What makes a better minibinder for the flagellar protein FlgN

Target, the flagellar protein FlgN from Helicobacter (the sequence may be one domain of it): MVVLHSHLENALKQLKELIDLTERDIRDIKLAKHTEIFERNHQKQLAIQAFEKEKANIDVQMLSLKNQFPDKEMSELLDEKTSDFLNQMRESLFVLKEKNLIYSRMAFAVSEFYSSLIQQIIPHDTCDYKGSRHVGSHFLRVQA

Starting design, a minibinder of 80 residues: MKKIKKKKLFKPIKKLLKQVILLAIIIILNDDDDDEEYLEVVLKMSKYVKKHDDDEDEEVKALMKKLESAIKRKKKKKKK

All the structures and binding outcomes below come from computation; none has been measured in a laboratory.

Does Val20→Gly in the starting design, which is the current lead, do anything to binding at all?

Prediction: Yes, it strengthens it. Binder residue 20 sits in helix 1, where valine's side chain packs against the target's Tyr103 and Ser104 while its backbone hydrogen-bonds to Asn100. Glycine gives up the side-chain packing but keeps the backbone bond. Nearby, binder Leu16 picks up His34 and Ile37 and a backbone hydrogen bond to Tyr103, while Gln19 loses its hydrogen bond to Gln45. A likely reason is that removing valine's bulk lets the helix settle closer. Gly20 is carried forward in the new current lead.

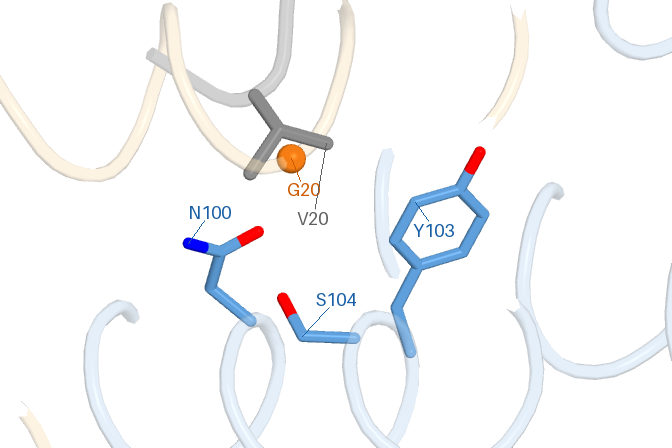
Close-up of Val20→Gly, with the old side chain in gray, the new one in orange and the target's Asn100, Tyr103 and Ser104 in blue. The close-ups each come from a single predicted structure, whose polar contacts are dashed; the text counts only contacts that most of the models share.

Should Gln19→Met + Gly20→Ile + Tyr48→Phe go into the current lead?

Prediction: Optional; binding seems unaffected. In helix 1, Met19 packs on the target's Asn41, Lys44 and Gln45, replacing a glutamine that hydrogen-bonds to Asn41. Ile20 regains contact with Tyr103 and Ser104, but Leu16 loses His34, Ile37 and its backbone bond to Tyr103. In helix 2, Phe48 still packs on Phe108 and Ser111 and adds Ser115, without tyrosine's hydrogen bonds. Gains and losses may simply offset one another, and the trio cannot show which swap does what. The lead is unchanged.

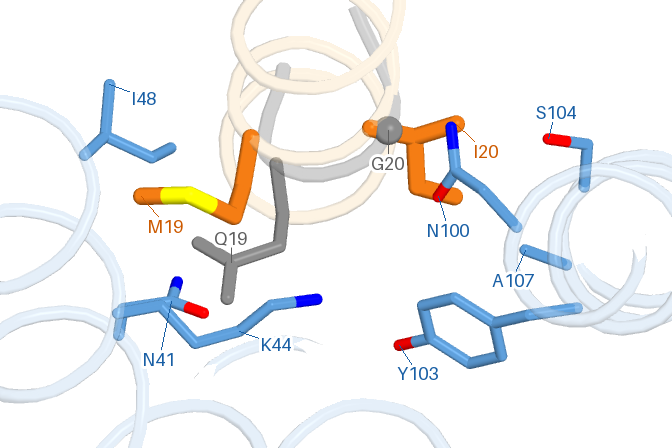
Close-up of Gln19→Met and Gly20→Ile, with the target's Asn41, Lys44, Ile48, Asn100, Tyr103, Ser104 and Ala107.

Rank Lys15→Val + Asn30→Asp + Asp32→Gln against the current lead: which binds the target more strongly?

Prediction: The current lead does, by a wide margin. Lys15, in helix 1, packs on the target's Phe38; the shorter valine loses that and only grazes Asn41. Asn30, at the end of the same helix, packs on Phe51 and Leu93; Asp30 keeps Leu93, drops Phe51 and forms a salt bridge with Lys55. Asp32, in the loop, has only a marginal contact with Arg90, and Gln32 has none that lasts. The new salt bridge apparently doesn't make up for the lost packing, though the blame can't be divided among the three. The lead stays.

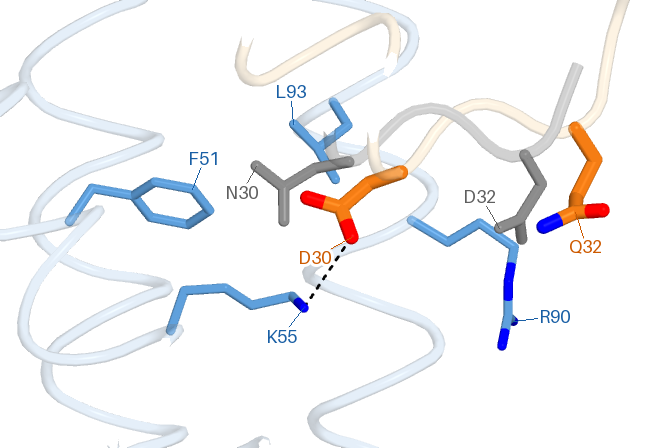
Close-up of Asn30→Asp and Asp32→Gln, with the target's Phe51, Lys55, Arg90 and Leu93.

Does Asp31→Pro do anything to binding at all?

Prediction: Yes, it weakens it. Asp31 lies in the loop after helix 1, where its negative charge forms a salt bridge with the target's Lys97. Proline has no charge to offer and makes no steady contact with the target. Asp33 moves in to pack on Lys97, but Asn30 loses Phe51. The lost charge pairing is the plainest explanation, so Asp31 is kept.

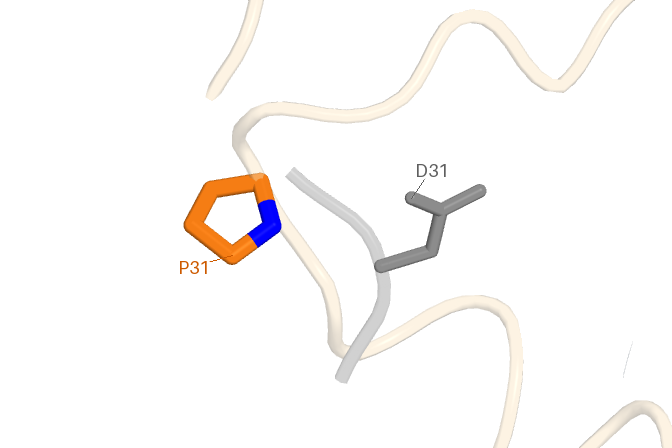
Close-up of Asp31→Pro, with the old binder laid onto the new pose and no target residue close enough to be drawn.

Should Phe10→Ser + Leu17→Ile + Asn30→Ala go into the current lead?

Prediction: No; together they seem to undermine binding. All three positions are in helix 1. Phe10 packs on the target's Ser115 and Ile118, and Ser10 touches nothing steadily. Leu17 packs on Ala107 and Phe108, and Ile17 holds only Ala107. Ala30 keeps asparagine's contacts with Phe51 and Leu93. Tyr48 gains a hydrogen bond to Ser111 and packing on Glu112, while Leu9 loses Ile118 and Leu22 loses Gln45. Replacing a large aromatic with a small polar residue is a probable cost, but the swaps were not separated. The lead is unchanged.

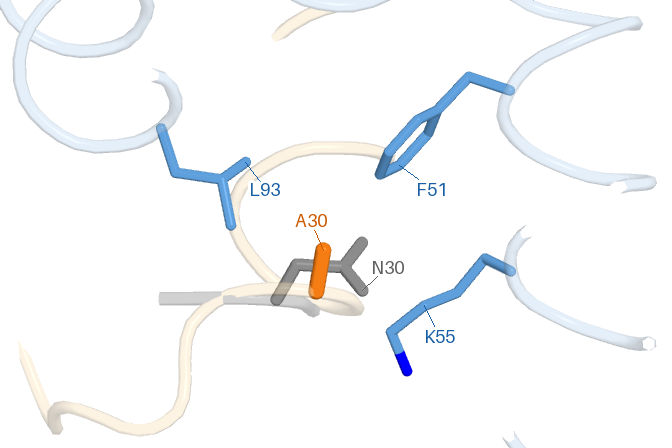
Close-up of Asn30→Ala, with the target's Phe51, Lys55 and Leu93.

Rank Lys15→Trp + Ile27→Gln + Tyr38→Trp against the current lead: which binds the target more strongly?

Prediction: The current lead, and the gap is large. Trp15 actually widens its reach on the target, from Phe38 alone to Ile37, Phe38 and Asn41. Further along helix 1, Gln27 keeps Leu96 and Lys97 but loses Asn100. In helix 2, Trp38 still packs on Lys97 and Leu101, without tyrosine's hydrogen bond to Asn100. Putting a polar side chain where isoleucine packs may be part of the cost, yet no single swap can be blamed. None of them is adopted.

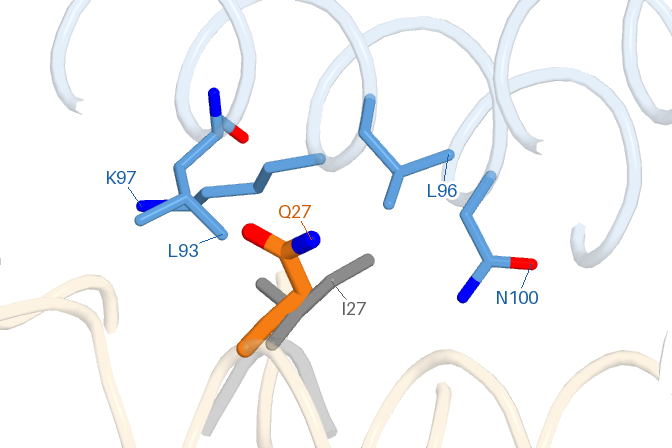
Close-up of Ile27→Gln, with the target's Leu93, Leu96, Lys97 and Asn100.

Does Ile13→Leu + Leu23→Gln + Val41→Gln do anything to binding at all?

Prediction: Yes, it strengthens it. Leu13, in helix 1, packs on the same target residues as isoleucine did, Ser111 and Tyr114. Gln23 gives up Leu18 and Ile48, keeps Leu96 and Asn100, and gains hydrogen bonds to Thr22 and Lys44. In helix 2, Gln41 holds Leu101, adds Ser104 and Arg105, and hydrogen-bonds to the backbone of Ser104. Polar side chains probably suit these mixed surroundings, though the credit belongs to the trio and not to any one member. All three join Gly20 in the new current lead.

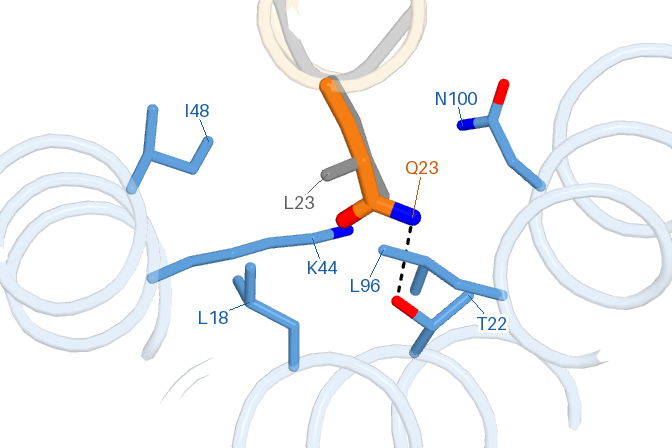
Close-up of Leu23→Gln, with the target's Leu18, Thr22, Lys44, Ile48, Leu96 and Asn100.

Should Ile26→Leu + Asn30→Tyr + Tyr38→Phe go into the current lead?

Prediction: Optional; binding seems unaffected. In helix 1, Leu26 keeps the target's Ile48 and Phe51 but loses Glu52. Tyr30 still packs on Phe51, Lys55 and Leu93, without asparagine's hydrogen bond to Lys55. In helix 2, Phe38 keeps tyrosine's packing on Lys97, Asn100 and Leu101 and loses its hydrogen bond to Asn100. Asp35 now packs on Lys97 but comes near the like charge of Glu98. Most of the packing survives, which may be why little changes. The lead stays as it is.

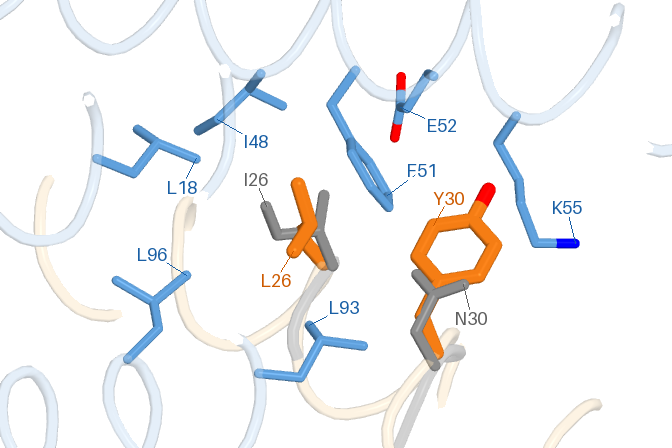
Close-up of Ile26→Leu and Asn30→Tyr, with the target's Leu18, Ile48, Phe51, Glu52, Lys55, Leu93 and Leu96.

Rank Leu17→Ala + Ala24→Leu + Lys44→Arg against the current lead: which binds the target more strongly?

Prediction: The current lead, by a large margin. In helix 1, Ala17 holds on to the target's Ala107 but is too short to keep Phe108. Leu24 gains Lys97, Asn100 and Leu101, where alanine has only a marginal contact with Asn100. In helix 2, Arg44 loses lysine's packing on Phe108. The whole pose shifts, and Gly20 loses its backbone hydrogen bond to Asn100. A larger side chain at 24 may push the helix away, but the three effects are tangled together. The lead is unchanged.

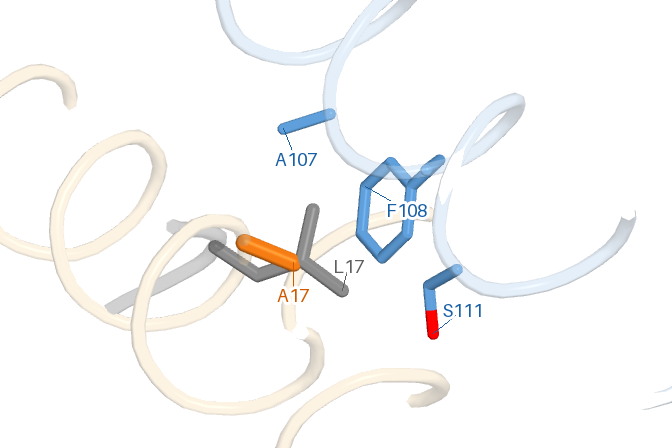
Close-up of Leu17→Ala, with the target's Ala107, Phe108 and Ser111.

Does Ile26→Leu, taken alone, do anything to binding at all?

Prediction: Yes, it weakens it. As in the earlier trio, Leu26 keeps the target's Ile48 and Phe51 and loses Glu52. This time Asn30 also lets go of Lys55 and Leu16 loses His34, while Gln23 gains a hydrogen bond to Asn100. Since the trio containing this same swap came out level, the lost Glu52 contact can't be the whole story; the loosening around it may matter too. Ile26 remains in the lead.

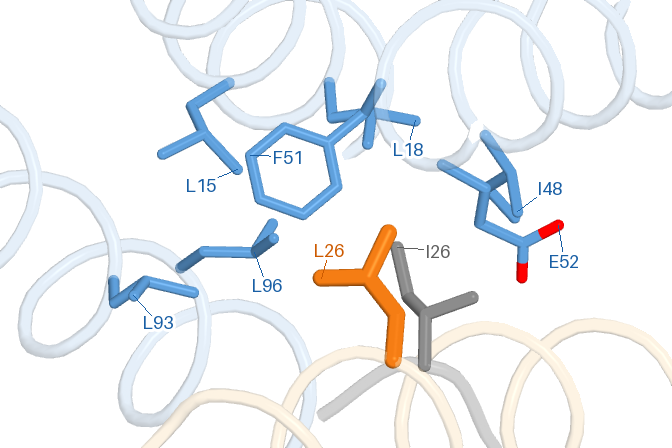
Close-up of Ile26→Leu, with the target's Leu15, Leu18, Ile48, Phe51, Glu52, Leu93 and Leu96.

Should Leu16→Ile + Asn30→Tyr + Tyr38→Phe go into the current lead?

Prediction: Optional; binding seems unaffected. Ile16, in helix 1, trades the target's His34 and Phe38 for Ile29 and Tyr103, keeping Ile37 and the backbone hydrogen bond to Tyr103. Tyr30 keeps Phe51 and Lys55 but drops Leu93, and Phe38 keeps Lys97 and Leu101 but loses Asn100. Leucine and isoleucine are alike in size and greasiness, which fits an even result. The lead stays.

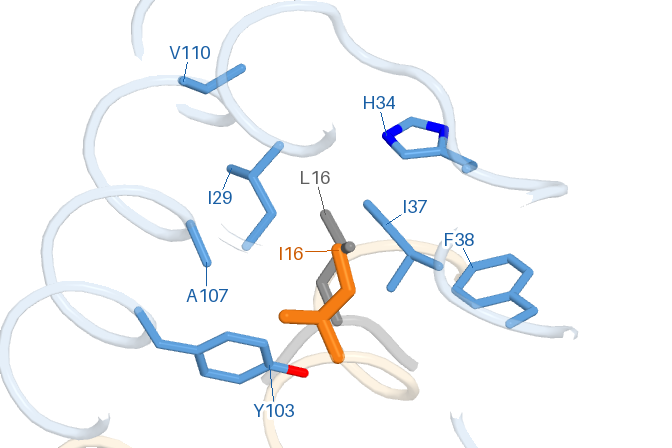
Close-up of Leu16→Ile, in the set with Asn30→Tyr and Tyr38→Phe, with the target's Ile29, His34, Ile37, Phe38, Tyr103, Ala107 and Val110.

Rank Lys6→Leu + Leu16→Ile + Asn30→Tyr against the current lead: which binds the target more strongly?

Prediction: Neither; they look equivalent. Leu6, near the start of helix 1, packs on the target's Ile118 just as lysine does. Ile16 and Tyr30 make the same contacts as in the previous round. Around them, Leu9 and Phe10 gain Tyr114, while Phe10 loses Ser115 and Leu22 loses Ile48. Lysine's long carbon chain can probably cover Ile118 about as well as leucine here. Nothing is carried forward.

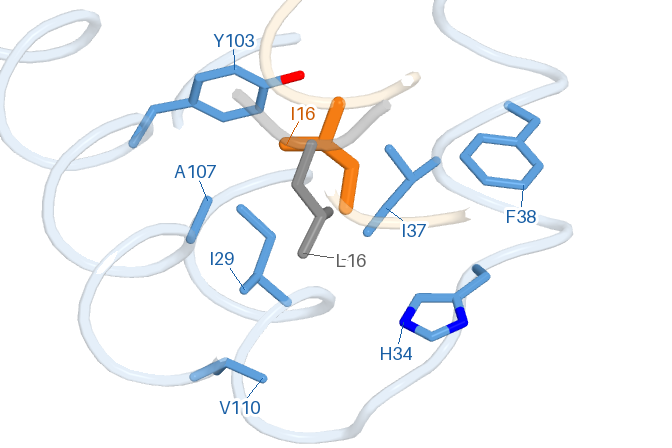
Close-up of Leu16→Ile, in the set with Lys6→Leu and Asn30→Tyr, with the target's Ile29, His34, Ile37, Phe38, Tyr103, Ala107 and Val110.

Does Gln19→Met + Gln41→Asn + Tyr48→Phe do anything to binding at all?

Prediction: Not really, it's neutral. Met19 keeps the target's Asn41 and Lys44 and adds Gln45. In helix 2, the shorter Asn41 of the binder holds only Leu101, losing Ser104, Arg105 and the hydrogen bond to the backbone of Ser104. Phe48 gives up tyrosine's hydrogen bonds but adds Glu112 and Ser115 to its packing. Extra packing may offset the lost hydrogen bonds, though the set leaves that open. The lead is unchanged.

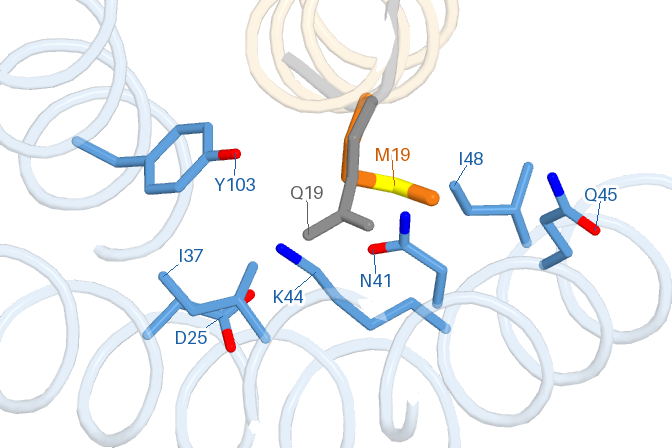
Close-up of Gln19→Met, with the target's Asp25, Ile37, Asn41, Lys44, Gln45, Ile48 and Tyr103.

Should Leu9→His go into the current lead?

Prediction: No; it seems to undermine binding. Residue 9 is in the first half of helix 1, packed on the target's Ile118. His9 still touches Ile118, but Lys6 loses it, Leu16 loses His34 and Tyr38 loses its packing on Asn100. Gln23 gains a hydrogen bond to Asn100. Histidine is more polar than leucine, so it is probably a poorer partner for a greasy isoleucine. Leu9 is kept.

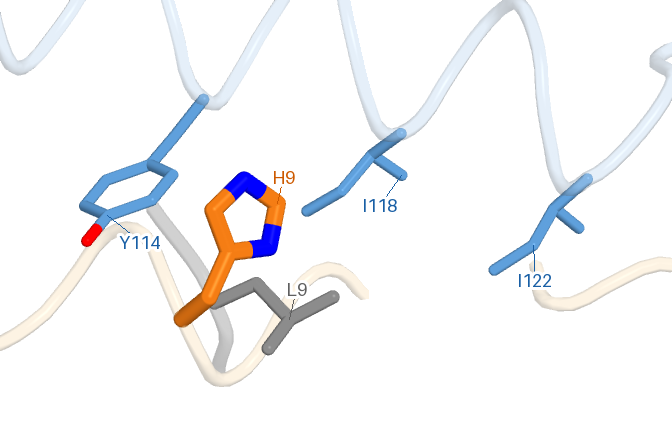
Close-up of Leu9→His, with the target's Tyr114, Ile118 and Ile122.

Rank Lys2→Ala + Lys3→Glu + Leu9→Arg against the current lead: which binds the target more strongly?

Prediction: The current lead binds more strongly. At the start of helix 1, Ala2 is too short to keep lysine's packing on the target's Ile122, and Glu3 loses a contact with Thr126 that was marginal anyway. Arg9 still packs on Ile118. Elsewhere Leu16 loses His34, and Gln41 loses Ser104 altogether, including the hydrogen bond to its backbone. A charged residue against Ile118 is a likely burden, but the other two swaps may contribute. The lead stays.

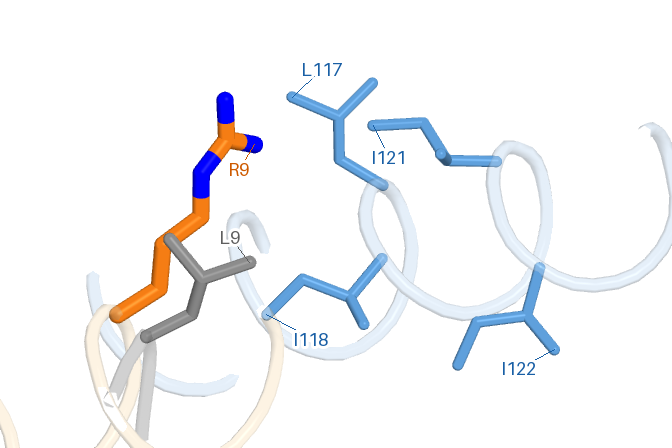
Close-up of Leu9→Arg, with the target's Leu117, Ile118, Ile121 and Ile122.

Does Leu22→Lys do anything to binding at all?

Prediction: Not really, it's neutral. Leu22, in helix 1, packs on the target's Gln45 and Ile48; Lys22 keeps Gln45 and loses Ile48. Gln23 gains a hydrogen bond to Asn100, and Lys6 loses Ile118. Lysine is long enough to stay against a polar neighbor such as Gln45, which may be all this spot asks. Leu22 remains in the lead.

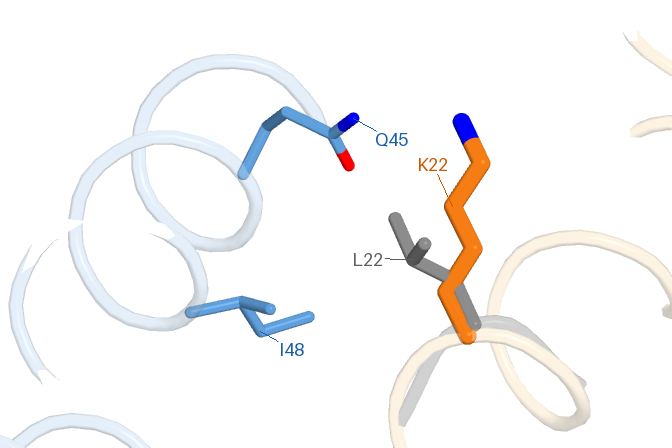
Close-up of Leu22→Lys, with the target's Gln45 and Ile48.

Should Pro12→Met go into the current lead?

Prediction: No; it seems to undermine binding. Met12, in helix 1, touches more of the target than proline does, adding His34 and Thr35 to Phe38. Its neighbors pay for it: Lys6 and Leu9 both lose Ile118, and Leu16 loses His34, although Leu9 gains His34 and Tyr114 and Lys3 reaches Ile121. The larger side chain probably displaces contacts that matter more. Pro12 is kept.

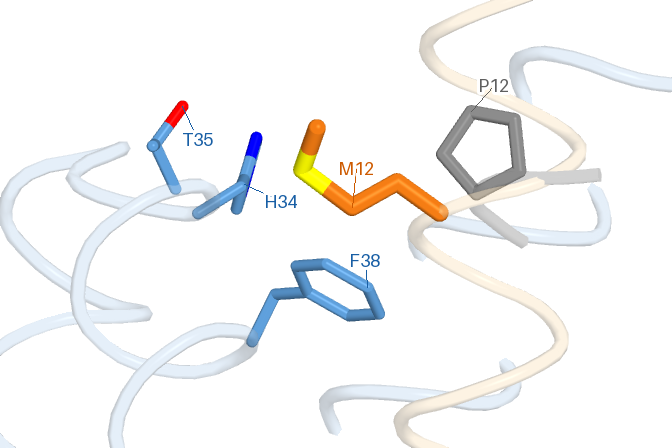
Close-up of Pro12→Met, with the target's His34, Thr35 and Phe38.

Rank Tyr48→Phe, alone, against the current lead: which binds the target more strongly?

Prediction: Neither; they look equivalent. Tyr48, in helix 2, packs on the target's Phe108 and Ser111 and hydrogen-bonds to Ser115 and the backbone of Ser111. Phe48 loses both bonds, keeps the packing and extends it to Glu112 and Ser115. The aromatic ring common to both residues seems to do most of the work. The lead keeps Tyr48.

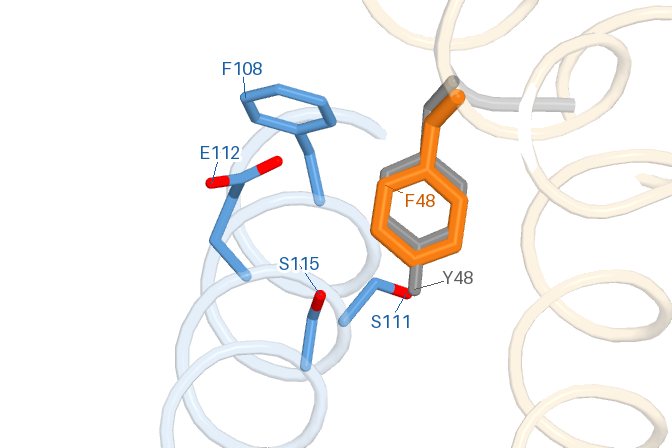
Close-up of Tyr48→Phe, with the target's Phe108, Ser111, Glu112 and Ser115.

The best design overall is therefore the starting design with Val20→Gly + Ile13→Leu + Leu23→Gln + Val41→Gln, predicted to bind far more strongly than the start: MKKIKKKKLFKPLKKLLKQGILQAIIIILNDDDDDEEYLEQVLKMSKYVKKHDDDEDEEVKALMKKLESAIKRKKKKKKK

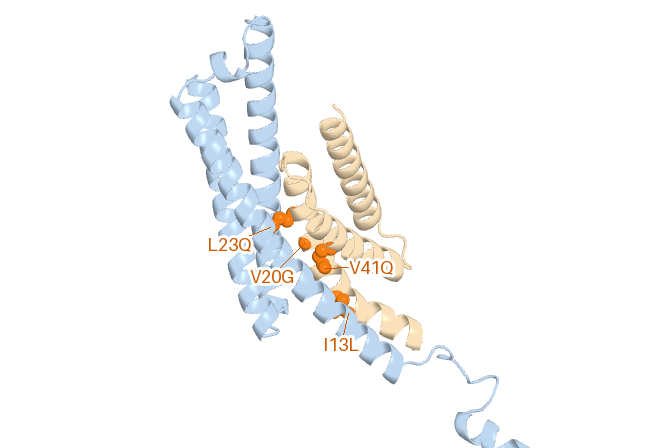
The whole final complex, with the target in pale blue, the binder in pale orange and the side chains that differ from the start as orange spheres.

What does this target want from a binder? The predictions favor a first helix that carries most of the interface, with a second helix and the loop between them in support. Near the start of helix 1, Leu9 should stay greasy against the target's Ile118: histidine alone is predicted to weaken binding, and arginine does so within a set. Pro12 is better left compact than enlarged to methionine. Gly20 is favored over valine, although isoleucine came out level in a set of three. Ile26 is preferred to leucine when tested alone, despite an even result in company.

Polar residues have their place too. Gln23 and Gln41 arrived with Leu13 in a set predicted to help, so their separate worth is unknown, and asparagine at 41 was tolerated in another set. In the loop, Asp31 should keep its negative charge for the target's Lys97. At 48 an aromatic ring appears to be enough, with or without the hydroxyl, and position 22 accepts leucine or lysine.

Some positions call for caution rather than rules. Every set that changed Lys15 or Leu17 is predicted to lose strength, but always alongside other swaps. Tyrosine at 30, isoleucine at 16 and methionine at 19 appeared only in sets that came out level. What the predictions advise against is polar or charged residues facing Ile118, the loss of Asp31's charge, and the assumption that a side chain touching more of the target must bind it better.